# Changes to a minibinder against a DUF465 protein

The target is a DUF465 domain-containing protein from Aeromonadaceae.

Target sequence: MTHTLAEEFPEHAEHITALKLNDEEFARLAREYHKVNHEIEGLEACNLPISDAEFESLKLRRLELKEQIYKGWFNGRG

Starting binder: MSAREELIELLREADQLLDEFEEIDPKSLSRAARIKLFMTKSALFNLLEKMDEAIREKDYEPVIEEAKNGIEALKKALKELRQ

In silico complex, binder last:
Amino acid sequence: MTHTLAEEFPEHAEHITALKLNDEEFARLAREYHKVNHEIEGLEACNLPISDAEFESLKLRRLELKEQIYKGWFNGRG
Amino acid sequence: MSAREELIELLREADQLLDEFEEIDPKSLSRAARIKLFMTKSALFNLLEKMDEAIREKDYEPVIEEAKNGIEALKKALKELRQ
Repeated sequence: MTHTLAEEFPEHAEHITALKLNDEEFARLAREYHKVNHEIEGLEACNLPISDAEFESLKLRRLELKEQIYKGWFNGRG
Repeated sequence: MSAREELIELLREADQLLDEFEEIDPKSLSRAARIKLFMTKSALFNLLEKMDEAIREKDYEPVIEEAKNGIEALKKALKELRQ
């Protein structure tokens, strides 16, 4: 199991489903989040060699995408 | 159905497949199956990116057949991984 958006924002799980269907920008950012998470989890699951800096950059990108999603749709503004 | 509408529907279908692939726990798989899952999801993400770009550029027709074929291949791979 991976870090799905529903797992990261459990209080918004149903809202995520509706947003993916109805908000093109949200859907695109959600796909980018899952792509980056896929890269991180694949490296961890397969023990592929990667520099510490490259791995940290991927984790930072994942956090940045999560923050963008939170600020755009889940911080109480709409 | 217009080319735009058809591609958007294909994108939604591919996005649904992504949800199904995300439900597979890699720890439940052999090493060979984990590698297959990783490579298959990578192909899915490449297809999603092509569809997103086509929609953004309003250049729908070139990617429709590739998306249909890709989705069929991904459904077969998903079925094999769930066995």

Every structure and binding outcome here is a computed prediction, and none has been measured in the laboratory.

1. Q: The starting binder is the first template, the design to beat. Its L48, in helix 2, rests against target R31. Can the L48→K mutant out-bind it?
A: No, it is predicted to fall far short. The model cannot place the mutant on the target with confidence. A likely reason is that lysine brings a positive charge up against a positive arginine.

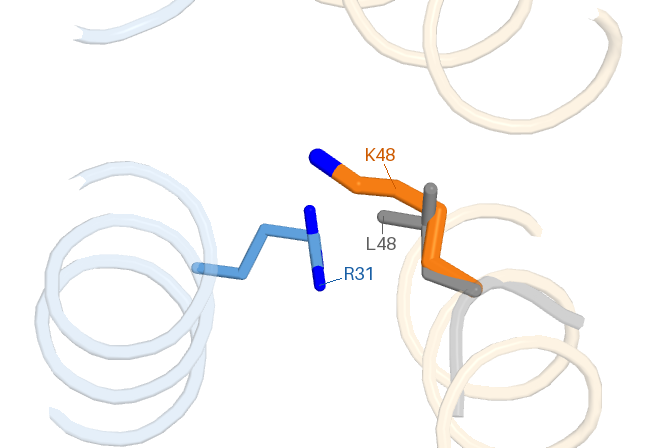
Binder L48→K beside target R31, with the old side chain gray, the new one orange and the target blue. Here and below, any dashes link polar atoms that lie close in one sampled model; only those that persist from model to model count as bonds in the text.

2. Q: In binder helix 2, F45 lies against target H34, K35 and H38, and D52 forms a salt bridge with target R31. State whether F45→M + D52→E is favourable or unfavourable for binding.
A: Strongly unfavourable in the prediction, so the template stays. No reliable complex emerges. Losing a broad aromatic face or lengthening the acid could each spoil the fit, and this mutant does not separate them.

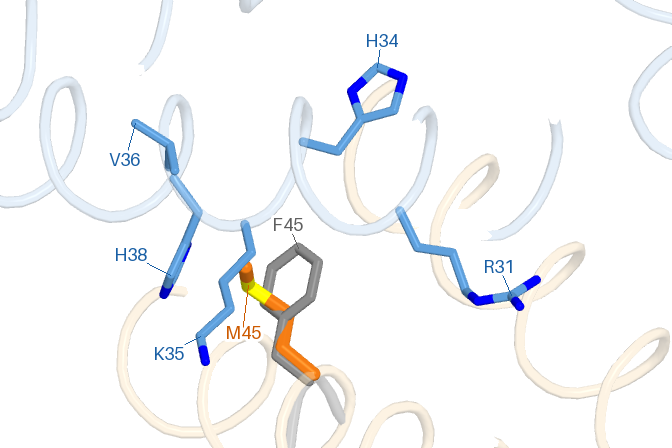
Binder F45→M, laid onto the template's pose, with target R31, H34, K35, V36 and H38.

3. Q: Binder D15, in helix 1, sits against target R31 and forms a salt bridge with it. True or false: D15→T weakens binding.
A: True, predicted binding is weaker, and the change is dropped. The mutant's placement is uncertain. Threonine is uncharged, so the loss of the salt bridge is the probable cost.

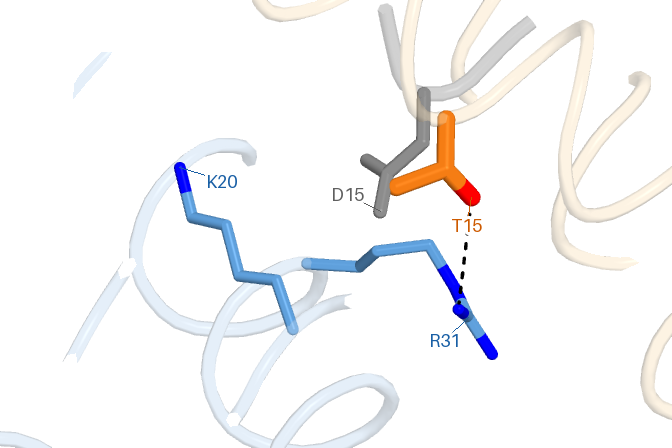
Binder D15→T with target K20 and R31.

4. Q: Binder D15 pairs with target R31, and binder E49, in helix 2, pairs with target K35. Does D15→E + E49→N give better affinity than the template has?
A: No, predicted affinity is far poorer. The model settles on no dependable arrangement. Glutamate keeps the charge but may be too long, while asparagine gives up a charge; either or both could be responsible.

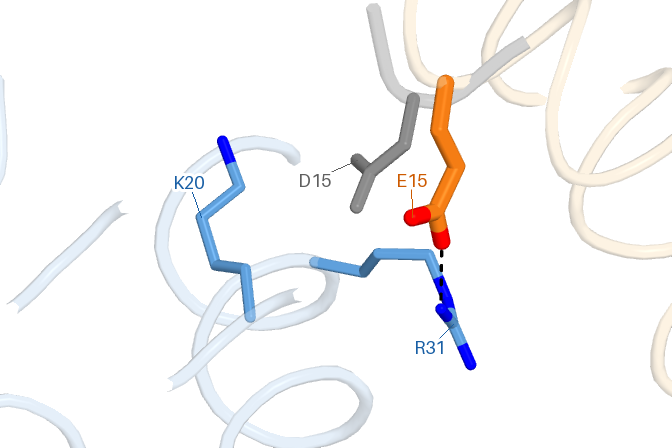
Binder D15→E with target K20 and R31.

5. Q: Binder D25, in the loop, only grazes target M1. Comment on whether D25→A favours or disfavours binding.
A: It is predicted to do neither, and the template stands. Alanine makes no lasting contact with the target, which suggests that the aspartate's faint one contributes little.

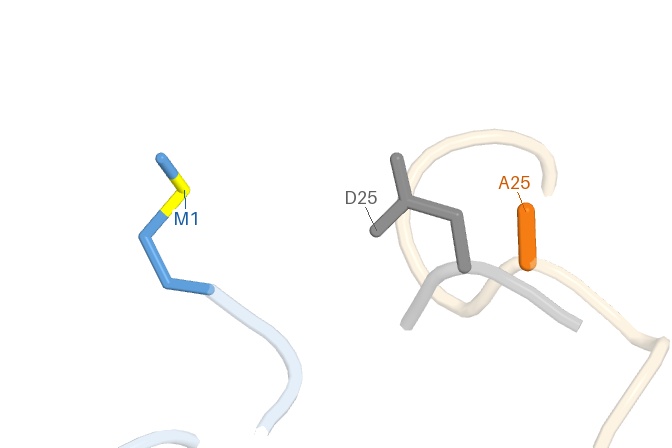
Binder D25→A with target M1.

6. Q: Binder E23, at the end of helix 1, brushes target M1. If we introduce E23→A, should we expect an improvement?
A: No, expect no meaningful difference. Alanine holds no contact with the target. Elsewhere, the salt bridge from binder E49 to target K35 disappears, hinting that this pair is dispensable here.

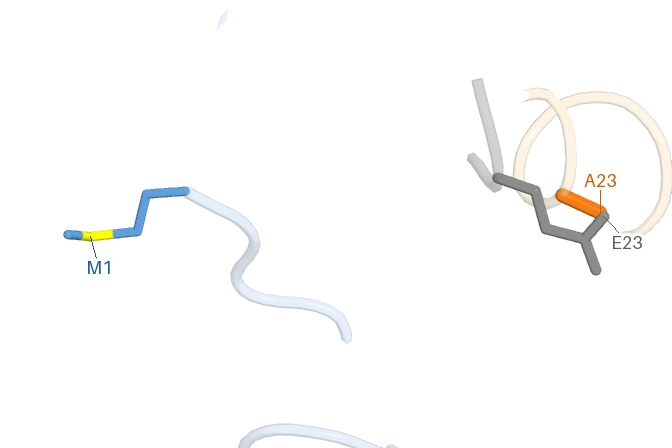
Binder E23→A with target M1.

7. Q: In binder helix 2, F38 covers target H38 and G42 and makes a backbone hydrogen bond to that histidine, while I55 has no steady partner on the target. Can F38→Y + I55→K out-bind the template?
A: No, it falls short in the prediction. Its position on the target is unresolved. The added hydroxyl may fit poorly, or the lysine may disturb the binder's own packing, but neither change is tested alone.

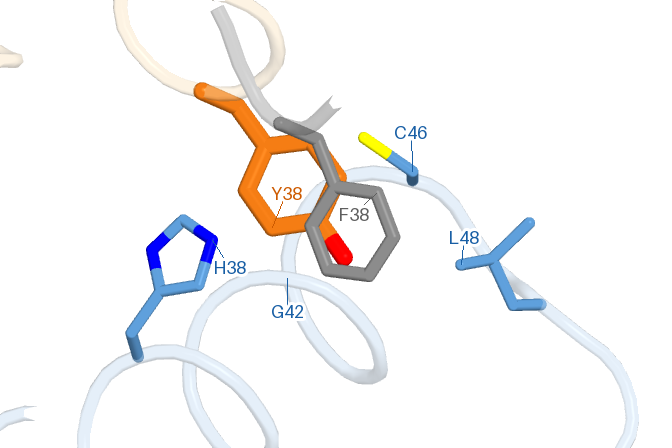
Binder F38→Y with target H38, G42, C46 and L48.

8. Q: Binder E22, late in helix 1, lightly touches target M1, T2 and H34. State whether E22→L is favourable or unfavourable for binding.
A: Favourable, by a large predicted margin, and this mutant becomes the template. L22 nestles against target T4 and H34, although binder F38 loses its backbone hydrogen bond to target H38. Leucine probably suits the spot because it can be buried against a methyl group and a ring, whereas a carboxylate is costly to take out of water.

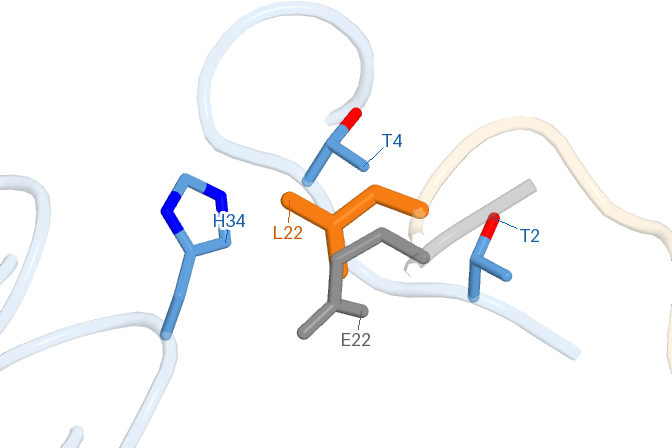
Binder E22→L with target T2, T4 and H34.

9. Q: Binder N46, in helix 2, has no regular contact with the target. True or false: N46→D weakens binding.
A: False; predicted binding barely shifts, and the template is kept. The aspartate finds no partner either, so its charge seems to go unused.

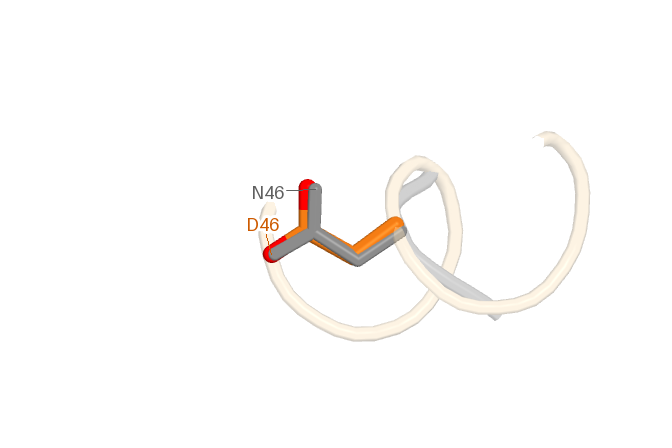
Binder N46→D, with no target residue near enough to draw.

10. Q: Binder L11, in helix 1, leans on target R31. Does L11→M give better affinity than the template has?
A: No, the computed affinity is much poorer. Methionine only skims that arginine. Both side chains are hydrophobic, so leucine's branched shape appears to be what fits.

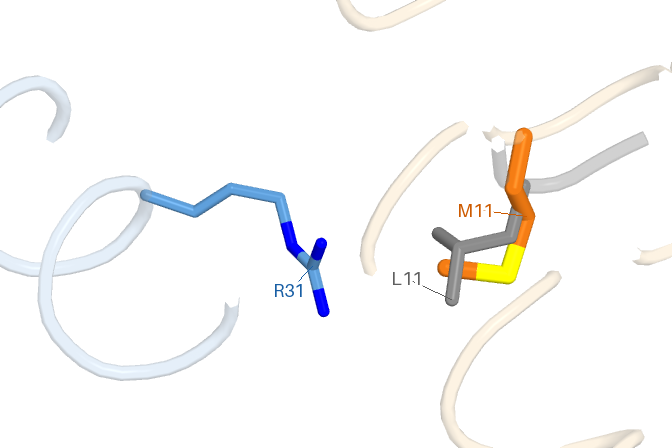
Binder L11→M with target R31.

11. Q: In the present template, E23 of helix 1 makes no sustained target contact. Comment on whether E23→K favours or disfavours binding.
A: Neither, according to the model. Lysine also stays unengaged. With alanine and a reversed charge both tolerated, this side chain seems unimportant for binding.

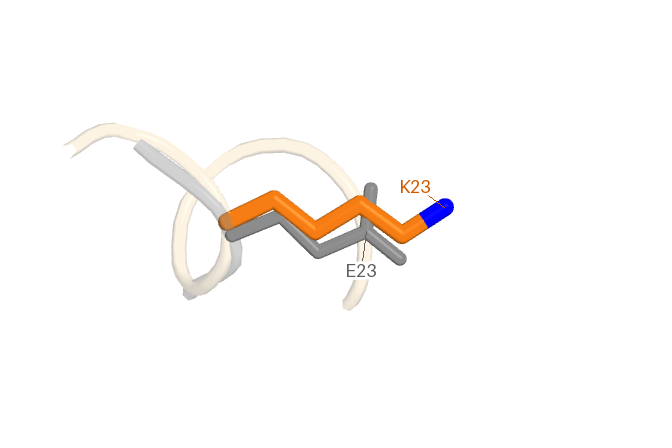
Binder E23→K, with no target residue close enough to show.

12. Q: In helix 2, the binder's own R31 has no stable target contact, and its K41 lies against target H38. If we introduce R31→F + K41→R, should we expect an improvement?
A: Yes, improvement is expected, and both changes join the template. F31 settles onto target C46. R41 stays against target H38, hydrogen-bonds to it and forms a salt bridge with target E41. Binder L22 trades packing with target T4 for M1, and binder L22 and I24 both gain backbone hydrogen bonds to the M1 backbone. The new hydrophobic contact and arginine's ability to engage two partners may both help, though their shares are unknown.

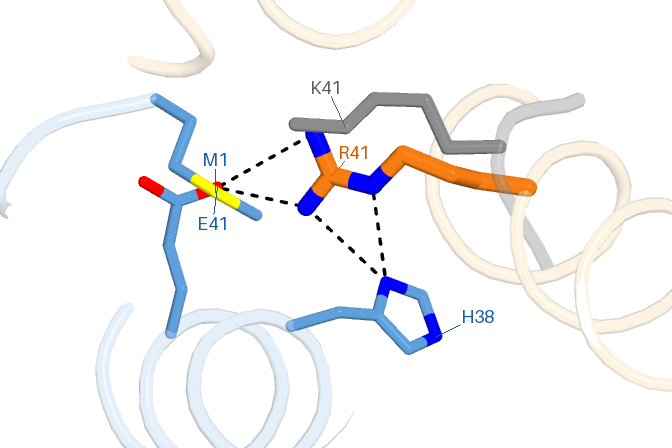
Binder K41→R with target M1, H38 and E41.

13. Q: Binder I24, in the loop, hydrogen-bonds to target M1, backbone to backbone. Can the I24→V mutant out-bind the template?
A: No, the prediction is a tie, and I24 stays. Valine keeps the same bond, presumably because a main-chain contact is little affected by a slightly shorter side chain.

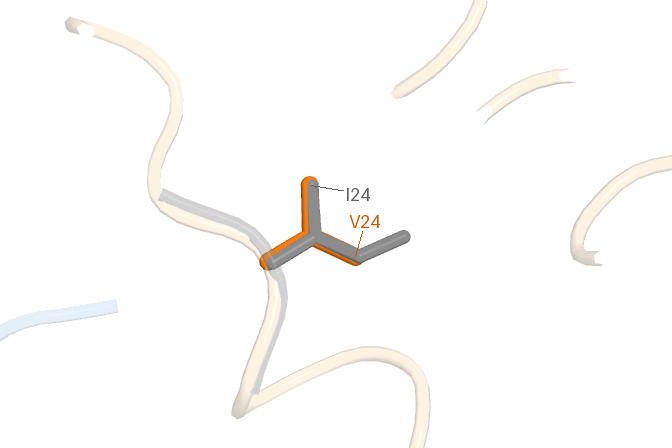
Binder I24→V, with no target residue near enough to draw.

14. Q: Binder R41 presses on and hydrogen-bonds to target H38 while pairing with target E41. State whether R41→Q is favourable or unfavourable for binding.
A: Highly unfavourable, as modelled. Glutamine still touches target H38, but the hydrogen bond and salt bridge are gone, and binder P26 loses its contact with target E41. Arginine's charge and reach probably anchor this end of the interface.

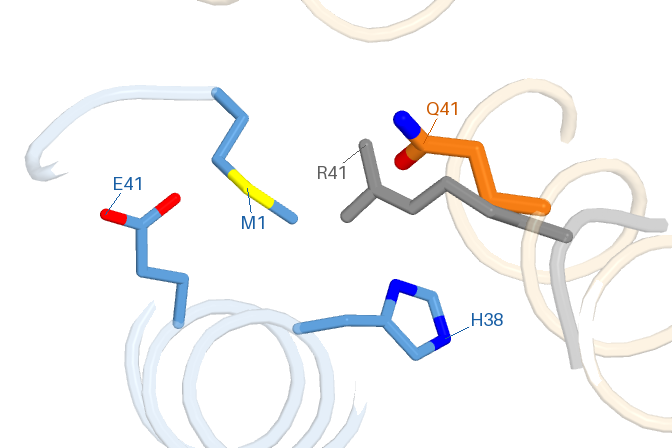
Binder R41→Q with target M1, H38 and E41.

15. Q: Binder D15 and E49 lie against target R31 and K35 respectively, each forming a salt bridge. True or false: D15→Q + E49→K weakens binding.
A: True, it is predicted to be weaker. Q15 still touches target R31, but with a hydrogen bond in place of the salt bridge. K49 has no steady contact, and binder L11 comes away from target R31. Removing two acids from a basic surface is the likely cause, though the cost cannot be divided between them.

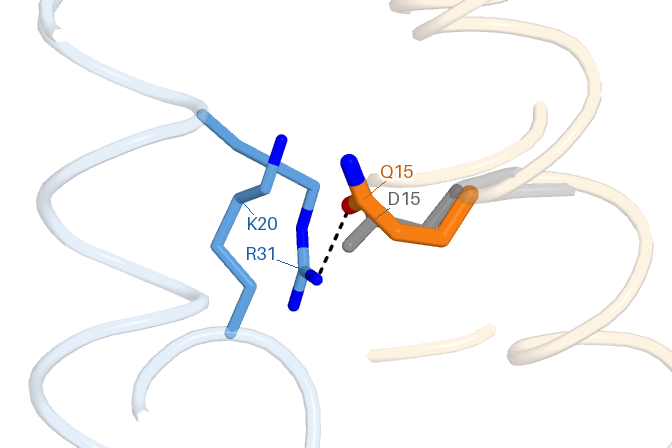
Binder D15→Q with target K20 and R31.

16. Q: Binder R4, in helix 1, just reaches target E24, and binder R34, in helix 2, rests on target A45. Does R4→K + R34→K give better affinity than the template has?
A: No, predicted affinity is about equal. K4 has no lasting contact, and K34 only brushes target A45. Neither arginine appears to carry much of the binding.

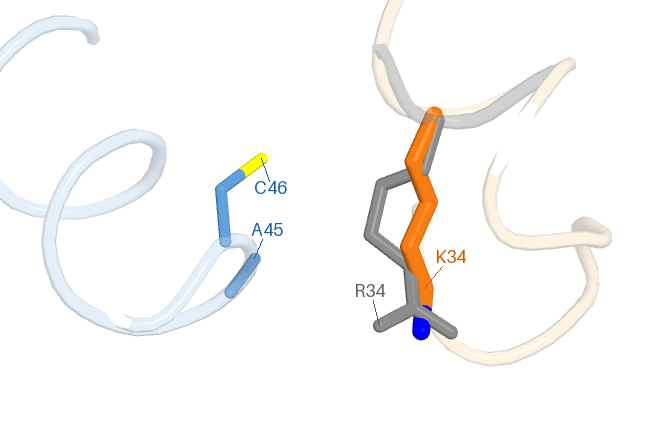
Binder R34→K with target A45 and C46.

17. Q: In binder helix 2, R34 contacts target A45, and L48 contacts target R31. Comment on whether R34→Y + L48→S favours or disfavours binding.
A: It does neither in the prediction, so the template stands. Y34 keeps the contact with target A45 and hydrogen-bonds to target E41, while S48 hardly reaches target R31. Binder R4 gains a salt bridge to target E24, binder R12 a hydrogen bond to the target L21 backbone, and binder L22 packing against target T4. Binder I24, P26 and F31 lose their contacts with target M1, E41 and C46 respectively. Gains may offset losses, or position 48 may simply tolerate a small neutral residue better than lysine.

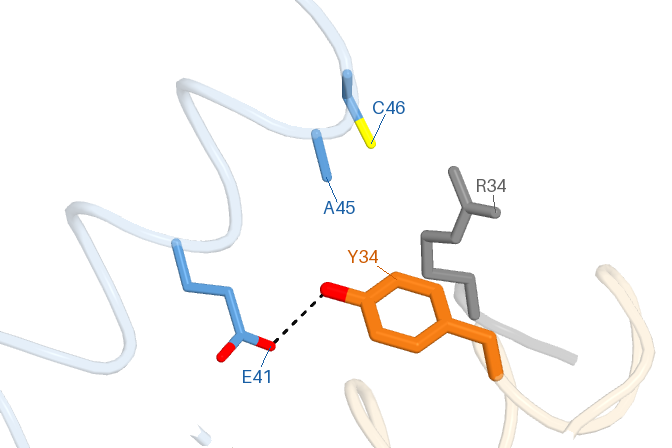
Binder R34→Y with target E41, A45 and C46.

18. Q: In the template that now carries F31 and R41, binder L11 still sits against target R31. If we introduce L11→M here, should we expect an improvement?
A: No, expect a decline. Methionine again makes only a glancing contact, and binder D15 also loses its packing against target R31. A predicted loss on two templates strengthens the inference that shape matters here.

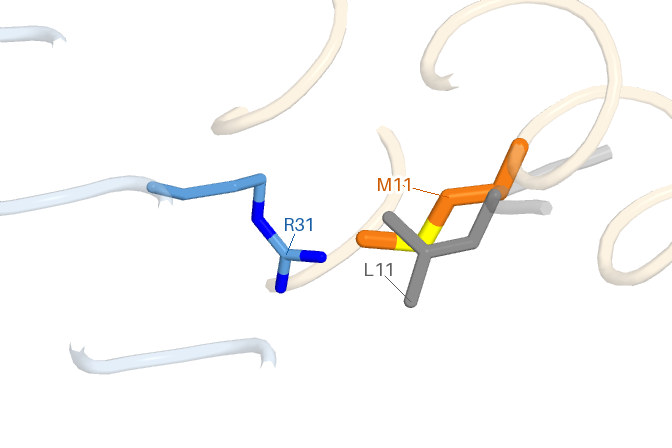
Binder L11→M beside target R31.

19. Q: Binder F45, in helix 2, spans target H34, K35 and H38. Can the F45→A mutant out-bind the template?
A: No, it is predicted to fall far short. The model finds no trustworthy way to dock it. A methyl group presumably cannot fill the space the ring occupies, which is also consistent with the loss in mutant 2, where methionine replaces the ring.

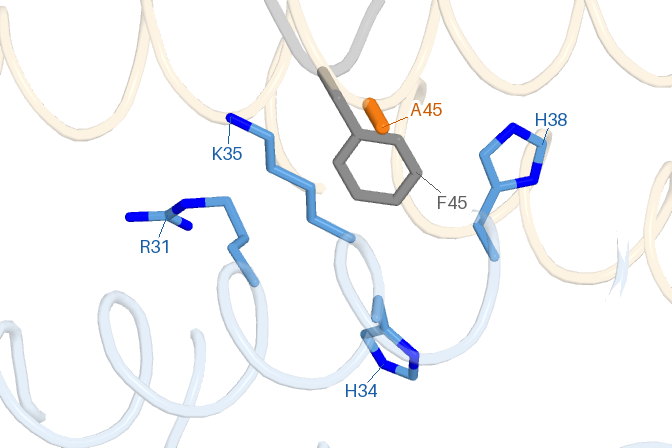
Binder F45→A with target R31, H34, K35 and H38.

The best design overall is mutant 12, which carries E22→L + R31→F + K41→R. It is predicted to bind far better than the starting binder, and its interface is modelled with confidence.

Final binder: MSAREELIELLREADQLLDEFLEIDPKSLSFAARIKLFMTRSALFNLLEKMDEAIREKDYEPVIEEAKNGIEALKKALKELRQ

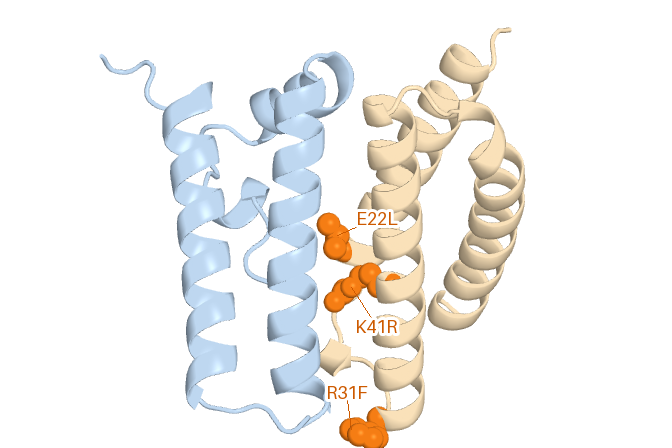
The whole final complex, with the target pale blue, the binder pale orange and the side chains that differ from the start as orange spheres.

The predictions favour a binder that lays hydrophobic side chains along the target's helix. The clearest cases are an aromatic ring at binder position 45, across target H34, K35 and H38, and leucines at 11, against target R31, and at 22, against target H34 and the target's N-terminus. Binder F38 over target H38 and G42, and binder F31 on target C46, extend this strip, though neither position is varied alone.

They also favour complementary charges: aspartate at binder position 15 for target R31, and arginine at 41 for target H38 and E41. Binder D19, E49 and D52 pair with target K20, K35 and R31 respectively, but their individual value is not established.

The changes to avoid, as modelled, are lysine at binder position 48, methionine at 11, loss of the ring at 45, and neutral replacements at 15 or 41. The changes tried at binder positions 4, 23, 24, 25, 34 and 46 make little predicted difference.